# Reading a nanobody interface through its substitutions

The target is 6-carboxy-5,6,7,8-tetrahydropterin synthase from Leptospiraceae.

Target sequence: MFFREAGKFYIRIEERFESSHFLYKYFPDGSDEPIHGHSFKVEVYLSGKKNIGEDGISFDFLTSKKRLRALVAELDHILINEHSDFKKTNPTSENLARWFYSGLKESVHGAEGKVERIVIHEGPENLAFFEPAQG

The site spans strand residues Glu18 to Ser20 and Gly37 to Ser39, the loop residue Ile35, and a stretch of helix and loop between Ala73 and Ser84. The binder is a nanobody, numbered sequentially rather than by an antibody scheme.

Starting nanobody: QVKLQESGGGLVQPGESLTLSCAVSVRVQALLTAGWYRQAPGKQREMVASIDMFGKIDYLDSVKGRFTVSRDNTKNTVKLQMNSLKPEDTAIYYCNAKEKIKAVYYNYWGQGTQVTVSS

Structure prediction before any mutation:
């Protein structure tokens, strides 16, 4: 019976936002990058820790989606460098991915889930991945 | 808190030009929007020109082609070049800035500067 196949579910949630940033000390002479804007997309890949119950629900991603929206609202339509967490940390795609992970992990763990991967897209063609260390 | 200081208002004749300037106490590129509103006696305050953080500009229809809004990111100012002024442009002009810090929106106004176009 197909609904009894053993396995683990993975769920992707995503949000989009529009922001500007610049990278500190970007050029060889130590000067900063000019301020510029991007259309960003954040994708979060989640898994559940428990086996599938009779209701077919292994993980409630709605709480995680709500938390992701709250984090996105902090970045949407700002100069990301003015956010307190990025005043001294370059707002690279890599550091944005780590920032989203840090903001999501407690909510996801409280829902008995795990963050498997975070992907940050800067515009249509560029992305970076972050996968938390296996514990 | 954002502080706004207008200058450049005055009395002119129809067809003449004025430049309004607004000094801003923060990086103008960090503002959600910056721009100019006006209020004539007995009328509601209306948006005249606005520039957002990505450089998108909006104008009141009646001033399109005559007014130009710009920002100087080095001097942290927002300017309104007003050409071909008409008596209907007579109003108090207010600098306006909107700021978003994390998820919270803030709205700031200058004290206003009078522009009078003689009839």
């Amino acid at each position: 019976m197909f609904f009894r196949e053993a396995g683990k579910f993975y769920i992707r949630i995503e949000e989009r936002f529009e922001s500007s940033h610049f990278l500190y000390k970007y050029f060889p002479d130590g000067s900063d990058e000019p301020i510029h804007g991007h259309s960003f997309k954040v994708e979060v890949y989640l898994s559940g820790k428990k086996n599938i119950g009779e209701d077919g629900i292994s993980f409630d991603f709605l709480t995680s989606k709500k938390r992701l929206r709250a984090l996105v609202a902090e970045l949407d339509h700002i100069l990301i460098n003015e956010h307190s967490d990025f005043k001294k940390t370059n707002p690279t795609s890599e550091n944005l991915a780590r920032w989203f992970y840090s903001g999501l992990k407690e909510s996801v763990h409280g829902a008995e889930g795990k963050v498997e991967r975070i992907v940050i897209h800067e515009g249509p063609e560029n992305l970076a991945f972050f996968e938390p260390a296996q514990g | 808190q954002v502080k706004l200081q207008e200058s450049g208002g005055g009395l002119v004749q129809p067809g003449e030009s004025l430049t309004l300037s607004c000094a801003v106490s923060v990086r103008v590129q960090a503002l959600l929007t910056a721009g100019w509103y006006r209020q004539a006696p007995g009328k509601q305050r209306e948006m005249v020109a606005s520039i957002d953080m990505f450089g998108k500009i909006d104008y009141l229809d009646s001033v399109k082609g005559r007014f130009t809004v710009s920002r100087d990111n080095t001097k942290n100012t927002v300017k309104l070049q007003m050409n071909s002024l008409k008596p209907e442009d007579t109003a108090i002009y207010y600098c306006n800035a909107k700021e978003k810090i994390k998820a919270v929106y803030y709205n700031y106004w200058g004290q206003g500067t009078q522009v009078t176009v003689s009839s």

All structures here are models, so every effect on binding is a prediction, not a measurement. Each trial makes substitutions in the nanobody and is compared with the parent sequence, the best design up to that point.

## Trial 1: Glu99 to His

Glu99, in CDR3, has no steady contact with the target. What does histidine do here?

Prediction: The variant is a far better predicted binder and becomes the parent sequence. His99 hydrogen-bonds to target Glu82. Replacing an acid with a potential donor probably helps twice, adding a bond and removing a repelling charge.

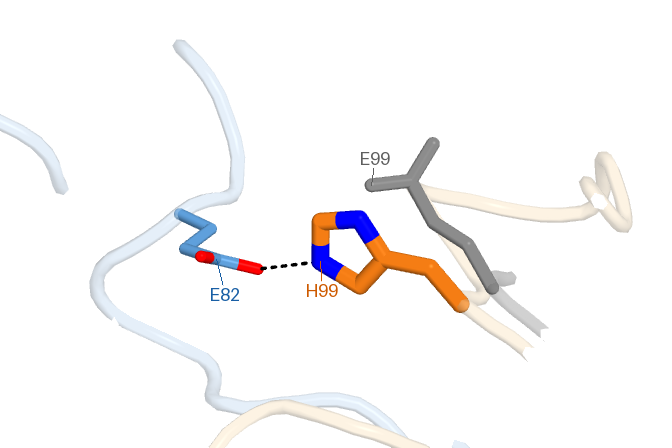
Glu99 to His beside target Glu82, with the old side chain gray, the new one orange and target residues blue. Only one of the repeated predictions is pictured each time, with dashes for its possible hydrogen bonds; some don't hold up in repeat predictions, and the text doesn't count them.

## Trial 2: Gln29 to Leu, Ala30 to Trp, Lys100 to Met

In CDR1, Gln29 rests against target Ile35 and Ala30 against target Leu79. In CDR3, Lys100 hydrogen-bonds to the target backbone at Ala73 and Asp76 and touches target Ile78. How do three hydrophobic replacements fare?

Prediction: The calculation strongly disfavors them, finding no reliable binding position. Methionine cannot donate lysine's hydrogen bonds, and tryptophan may be too bulky, but the causes cannot be separated.

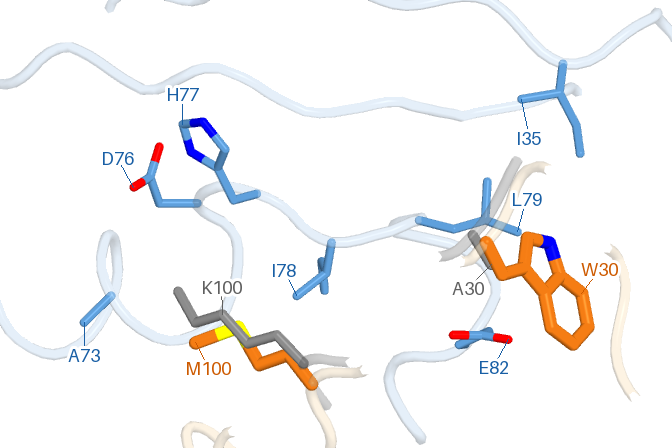
Lys100 to Met and Ala30 to Trp, overlaid on the parent's pose near target Ala73, Asp76, Ile78 and Leu79.

## Trial 3: Phe54 to Met

Phe54, in CDR2, lies against target Glu18, Ser19 and His77. What happens when a flexible chain replaces the ring?

Prediction: The variant is much less likely to bind, by the model. Met54 still meets target Glu18 and Ser19 but loses His77. In these surroundings, the ring may be needed to span that distance.

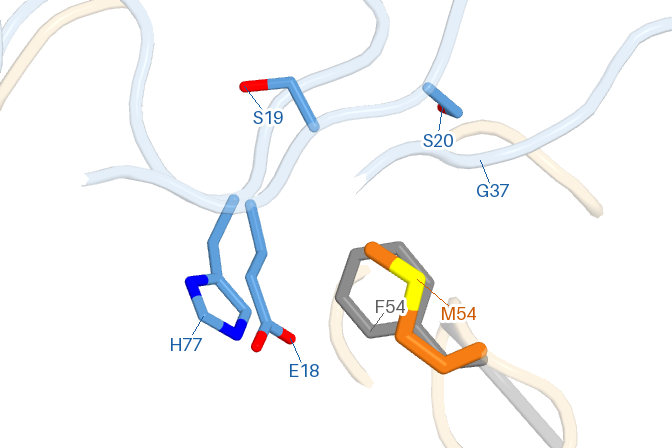
Phe54 to Met near target Glu18, Ser19 and His77.

## Trial 4: Lys102 to Met

Lys102, in CDR3, contacts target Glu74 and His83 and, in this parent, hydrogen-bonds to target Ser84. How does an uncharged chain of similar length compare?

Prediction: The substitution is predicted to diminish binding sharply, and the complex becomes uncertain. Lysine's charged, hydrogen-bonding tip probably suits this polar patch better than methionine does.

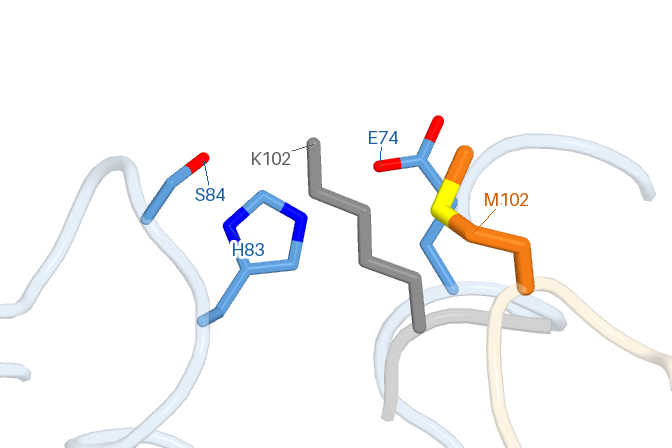
Lys102 to Met near target Glu74, His83 and Ser84.

## Trial 5: Ala30 to Met

Ala30 touches target Leu79. What does a longer hydrophobic side chain bring?

Prediction: This is a far poorer predicted binder, with no dependable placement on the target. Methionine suits leucine chemically, so limited room is the likelier problem.

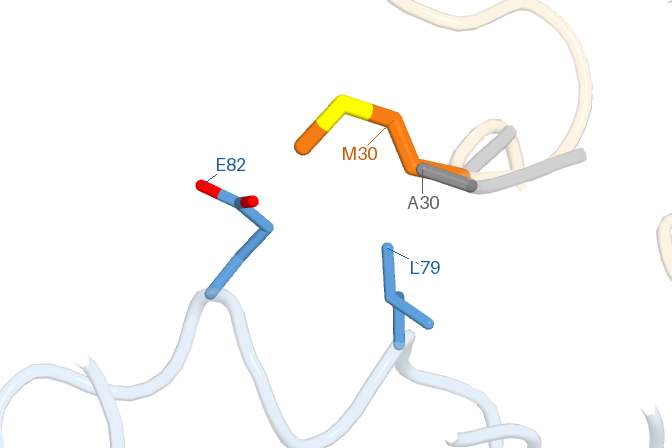
Ala30 to Met near target Leu79 and Glu82.

## Trial 6: Gln29 to Ile, Ala30 to Pro, Phe54 to Gly

Gln29 meets target Ile35, Ala30 meets target Leu79, and Phe54 covers target Glu18, Ser19 and His77. What follows from reshaping CDR1 while removing the ring?

Prediction: The combination is heavily disfavored by the calculation, and no convincing complex forms. Glycine gives up side-chain packing and proline may distort the loop, though no single substitution can be blamed.

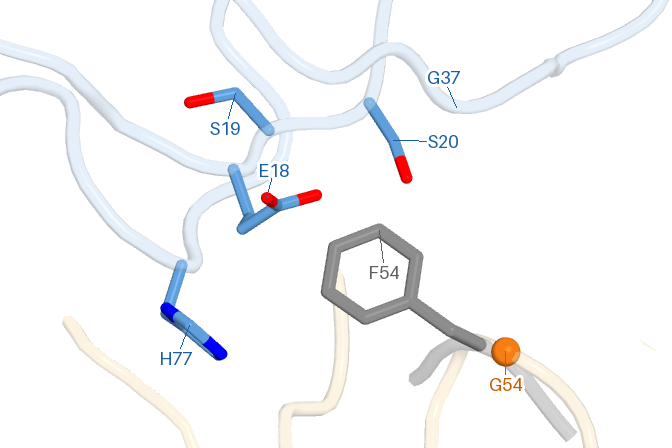
Phe54 to Gly, overlaid on the parent's pose near target Glu18, Ser19 and His77.

## Trial 7: Ala30 to Glu

Ala30 still sits against target Leu79. How does a charged residue fare there?

Prediction: By the model, the variant is far less likely to bind, and its position is unresolved. Glutamate may be repelled by target Glu82, but since methionine also fares badly, size is the simpler explanation.

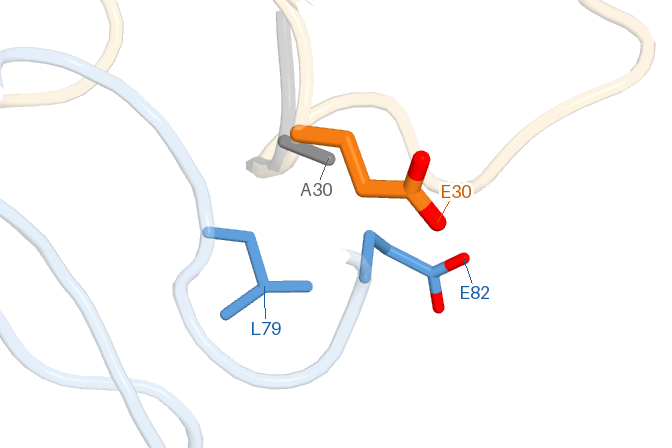
Ala30 to Glu near target Leu79 and Glu82.

## Trial 8: His99 to Tyr

His99 hydrogen-bonds to target Glu82. What changes with a longer aromatic donor?

Prediction: The variant is a poorer predicted binder. Tyr99 keeps the bond to target Glu82, but nanobody Lys102 loses its bond to target Ser84. The larger ring may shift CDR3.

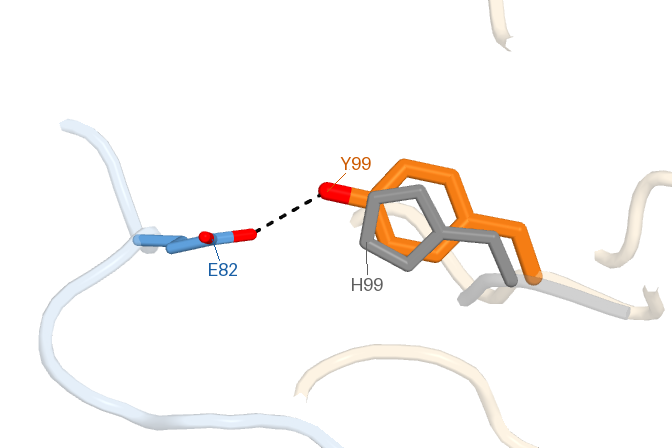
His99 to Tyr beside target Glu82.

## Trial 9: Lys100 to Ser

Lys100 bonds to the target backbone at Ala73 and Asp76 while lying along target Ile78. How does a short polar residue compare?

Prediction: Serine is predicted to diminish binding greatly, leaving no trustworthy pose. It probably cannot reach the backbone carbonyls. Methionine, in trial 2, has length but no donor, whereas lysine offers both.

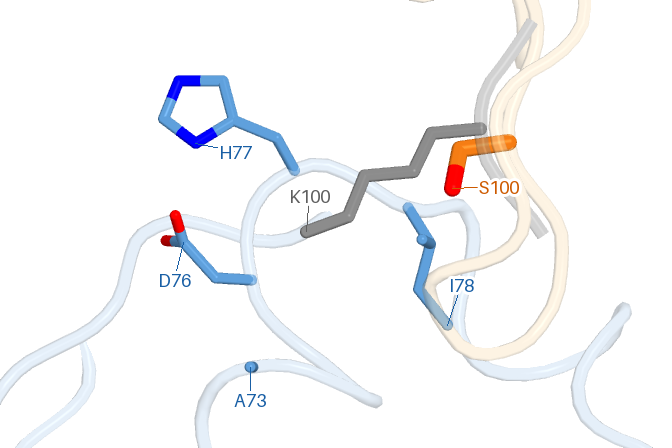
Lys100 to Ser, overlaid on the parent's pose near target Ala73, Asp76 and Ile78.

## Trial 10: Ala103 to Ile

Ala103, in CDR3, touches Ala73 on a target helix. What does a larger, branched side chain do?

Prediction: Isoleucine is predicted to boost binding, and the variant becomes the parent sequence. Ile103 covers target Ala73 and Glu74, while nanobody Lys102 gives up its Glu74 contact. The gain likely comes from burying more helix surface.

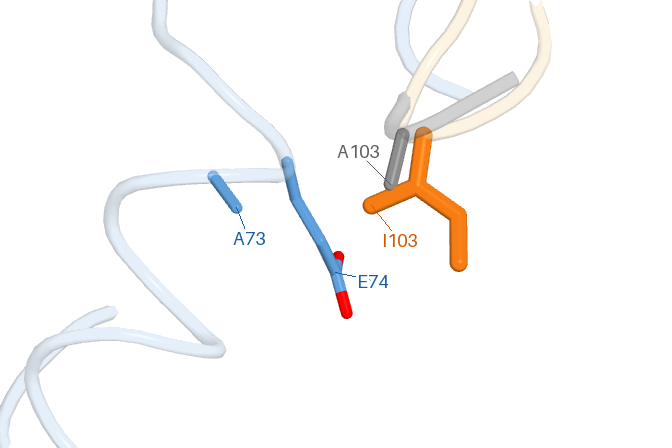
Ala103 to Ile near target Ala73 and Glu74.

## Trial 11: Phe54 to Met

In this parent, Phe54 touches target Gly37 as well as Glu18, Ser19 and His77. How does methionine fare with Ile103 present?

Prediction: It is again strongly disfavored by the calculation. Met54 retains only target Glu18 and Ser19, and nanobody Lys102 loses its bond to target Ser84. As before, reduced coverage is a plausible cause.

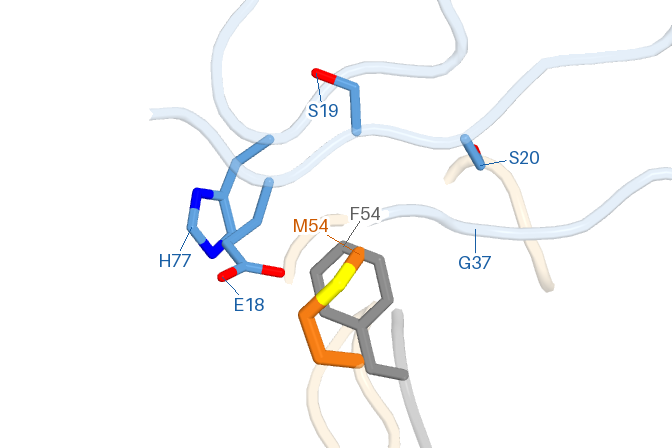
Phe54 to Met near target Glu18, Ser19, Gly37 and His77.

## Trial 12: Leu32 to Ala, Phe54 to Met, Tyr105 to Val

Leu32, in CDR1, presses on target His77, and Phe54 spans target Glu18, Ser19, Gly37 and His77. Tyr105, in CDR3, has no lasting target contact. What do these substitutions do together?

Prediction: The variant is a better predicted binder, and all three substitutions enter the parent sequence. Ala32 only grazes target His77, Met54 lies against target Glu18, Gly37 and His38, and Val105 makes no steady contact.

Elsewhere, nanobody Gln29 gains a backbone hydrogen bond to target Ser20. Nanobody Asp52 bonds to target His77, although it also nears the like-charged target Glu18, and nanobody Arg27 leaves target Phe22.

Shrinking residue 32 may let the loops settle differently, but no substitution can be credited alone. Methionine at 54, disfavored twice by itself, evidently depends on its surroundings.

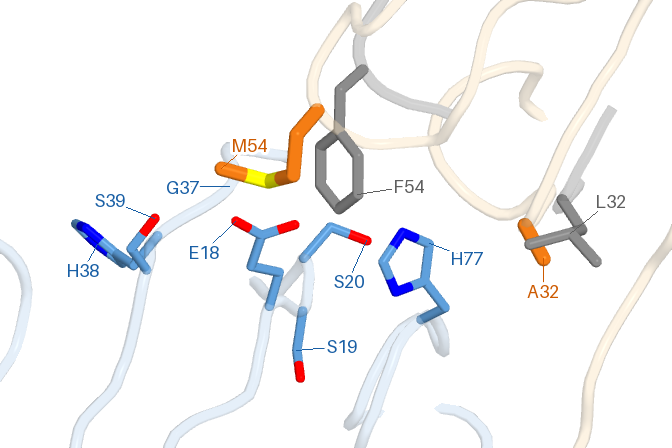
Phe54 to Met and Leu32 to Ala near target Glu18, Gly37, His38 and His77.

## Trial 13: His99 to Tyr, Ile101 to Lys, Ile103 to Gly

His99 bonds to target Glu82, Ile101 brushes target Ile78 and Glu82, and Ile103 covers target Ala73 and Glu74. How does CDR3 respond to changing all three?

Prediction: The model makes this variant much less likely to bind and cannot place it reliably. Tyr99 is already disfavored alone, and glycine removes packing against the helix. The share due to Lys101 is unknown.

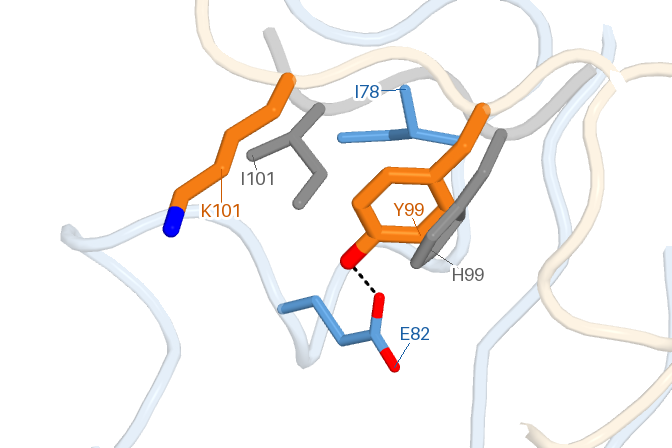
His99 to Tyr and Ile101 to Lys near target Ile78 and Glu82.

## Trial 14: Arg27 to Lys

Arg27, in CDR1, starts out in a salt bridge with target Glu82 but now leans on target Ile35. What does exchanging one basic residue for another do?

Prediction: Predicted binding is essentially unchanged, and the parent sequence keeps arginine. Lys27 also touches target Ile35, suggesting that either long side chain can serve.

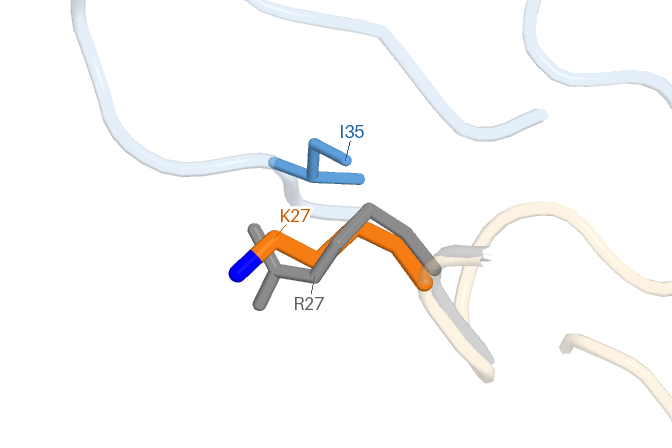
Arg27 to Lys beside target Ile35.

## Trial 15: Ile101 to Thr

Ile101 makes only glancing contact with target Ile78 and Glu82. How does a smaller, more polar residue compare?

Prediction: The variant is a much poorer predicted binder. Thr101 still skims target Ile78, and such faint contacts do not explain the drop. Isoleucine may help hold CDR3 in shape.

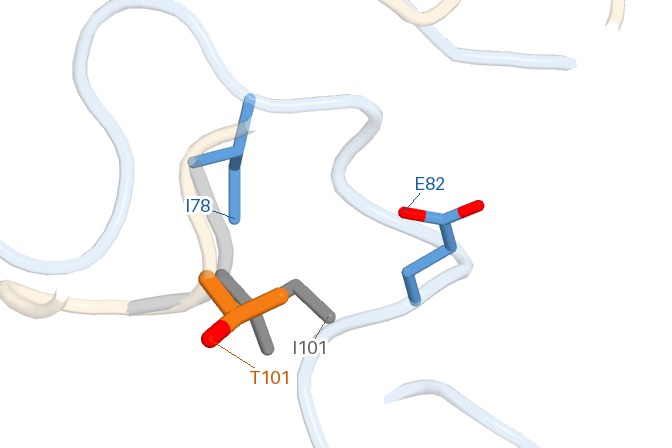
Ile101 to Thr near target Ile78 and Glu82.

## Trial 16: Ala32 to Pro

Ala32 scarcely reaches target His77. What does proline do here?

Prediction: It is predicted to diminish binding severely. Pro32 sits more firmly against target His77, but the hydrogen bonds from nanobody Gln29 to target Ser20 and nanobody Asp52 to target His77 disappear. Asp52 also moves away from target Glu18, yet that relief seems not to compensate. Proline's rigid ring may force the loops out of register.

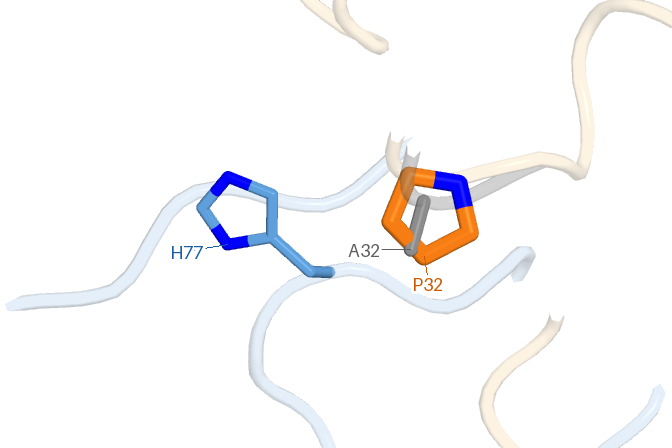
Ala32 to Pro beside target His77.

## The resulting design

The best design comes from trial 12 and carries Leu32 to Ala, Phe54 to Met, Glu99 to His, Ala103 to Ile and Tyr105 to Val. It is a far better predicted binder than the starting nanobody, and its interface is modeled with confidence.

Final nanobody: QVKLQESGGGLVQPGESLTLSCAVSVRVQALATAGWYRQAPGKQREMVASIDMMGKIDYLDSVKGRFTVSRDNTKNTVKLQMNSLKPEDTAIYYCNAKHKIKIVVYNYWGQGTQVTVSS

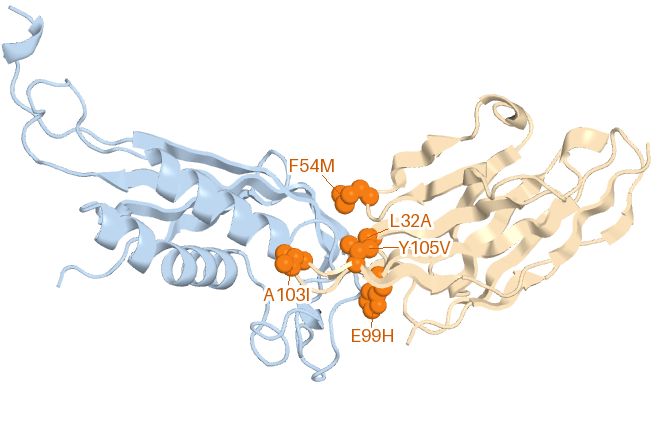
The final complex, with the target pale blue, the nanobody pale orange and side chains that differ from the start as orange spheres.

## What this target wants

In CDR3, the predictions favor histidine at 99 to bond with target Glu82, and lysine at 100 to reach the target backbone at Ala73 and Asp76. They also favor lysine at 102 beside target His83, a branched hydrophobe at 103 against the helix, and isoleucine at 101 despite its faint contacts.

In CDR1, they favor a small residue at 30 against target Leu79 and accept either arginine or lysine at 27. Around target His77, they favor Ala32, Met54 and Val105 as a set, with Asp52 and Met53 contacting the histidine and Gln29 bonding to target Ser20. Without its companion substitutions, position 54 is better left as phenylalanine.

The calculations argue against an acid at 99, bulk at 30, proline at 32, and shortening Lys100 or neutralizing Lys102.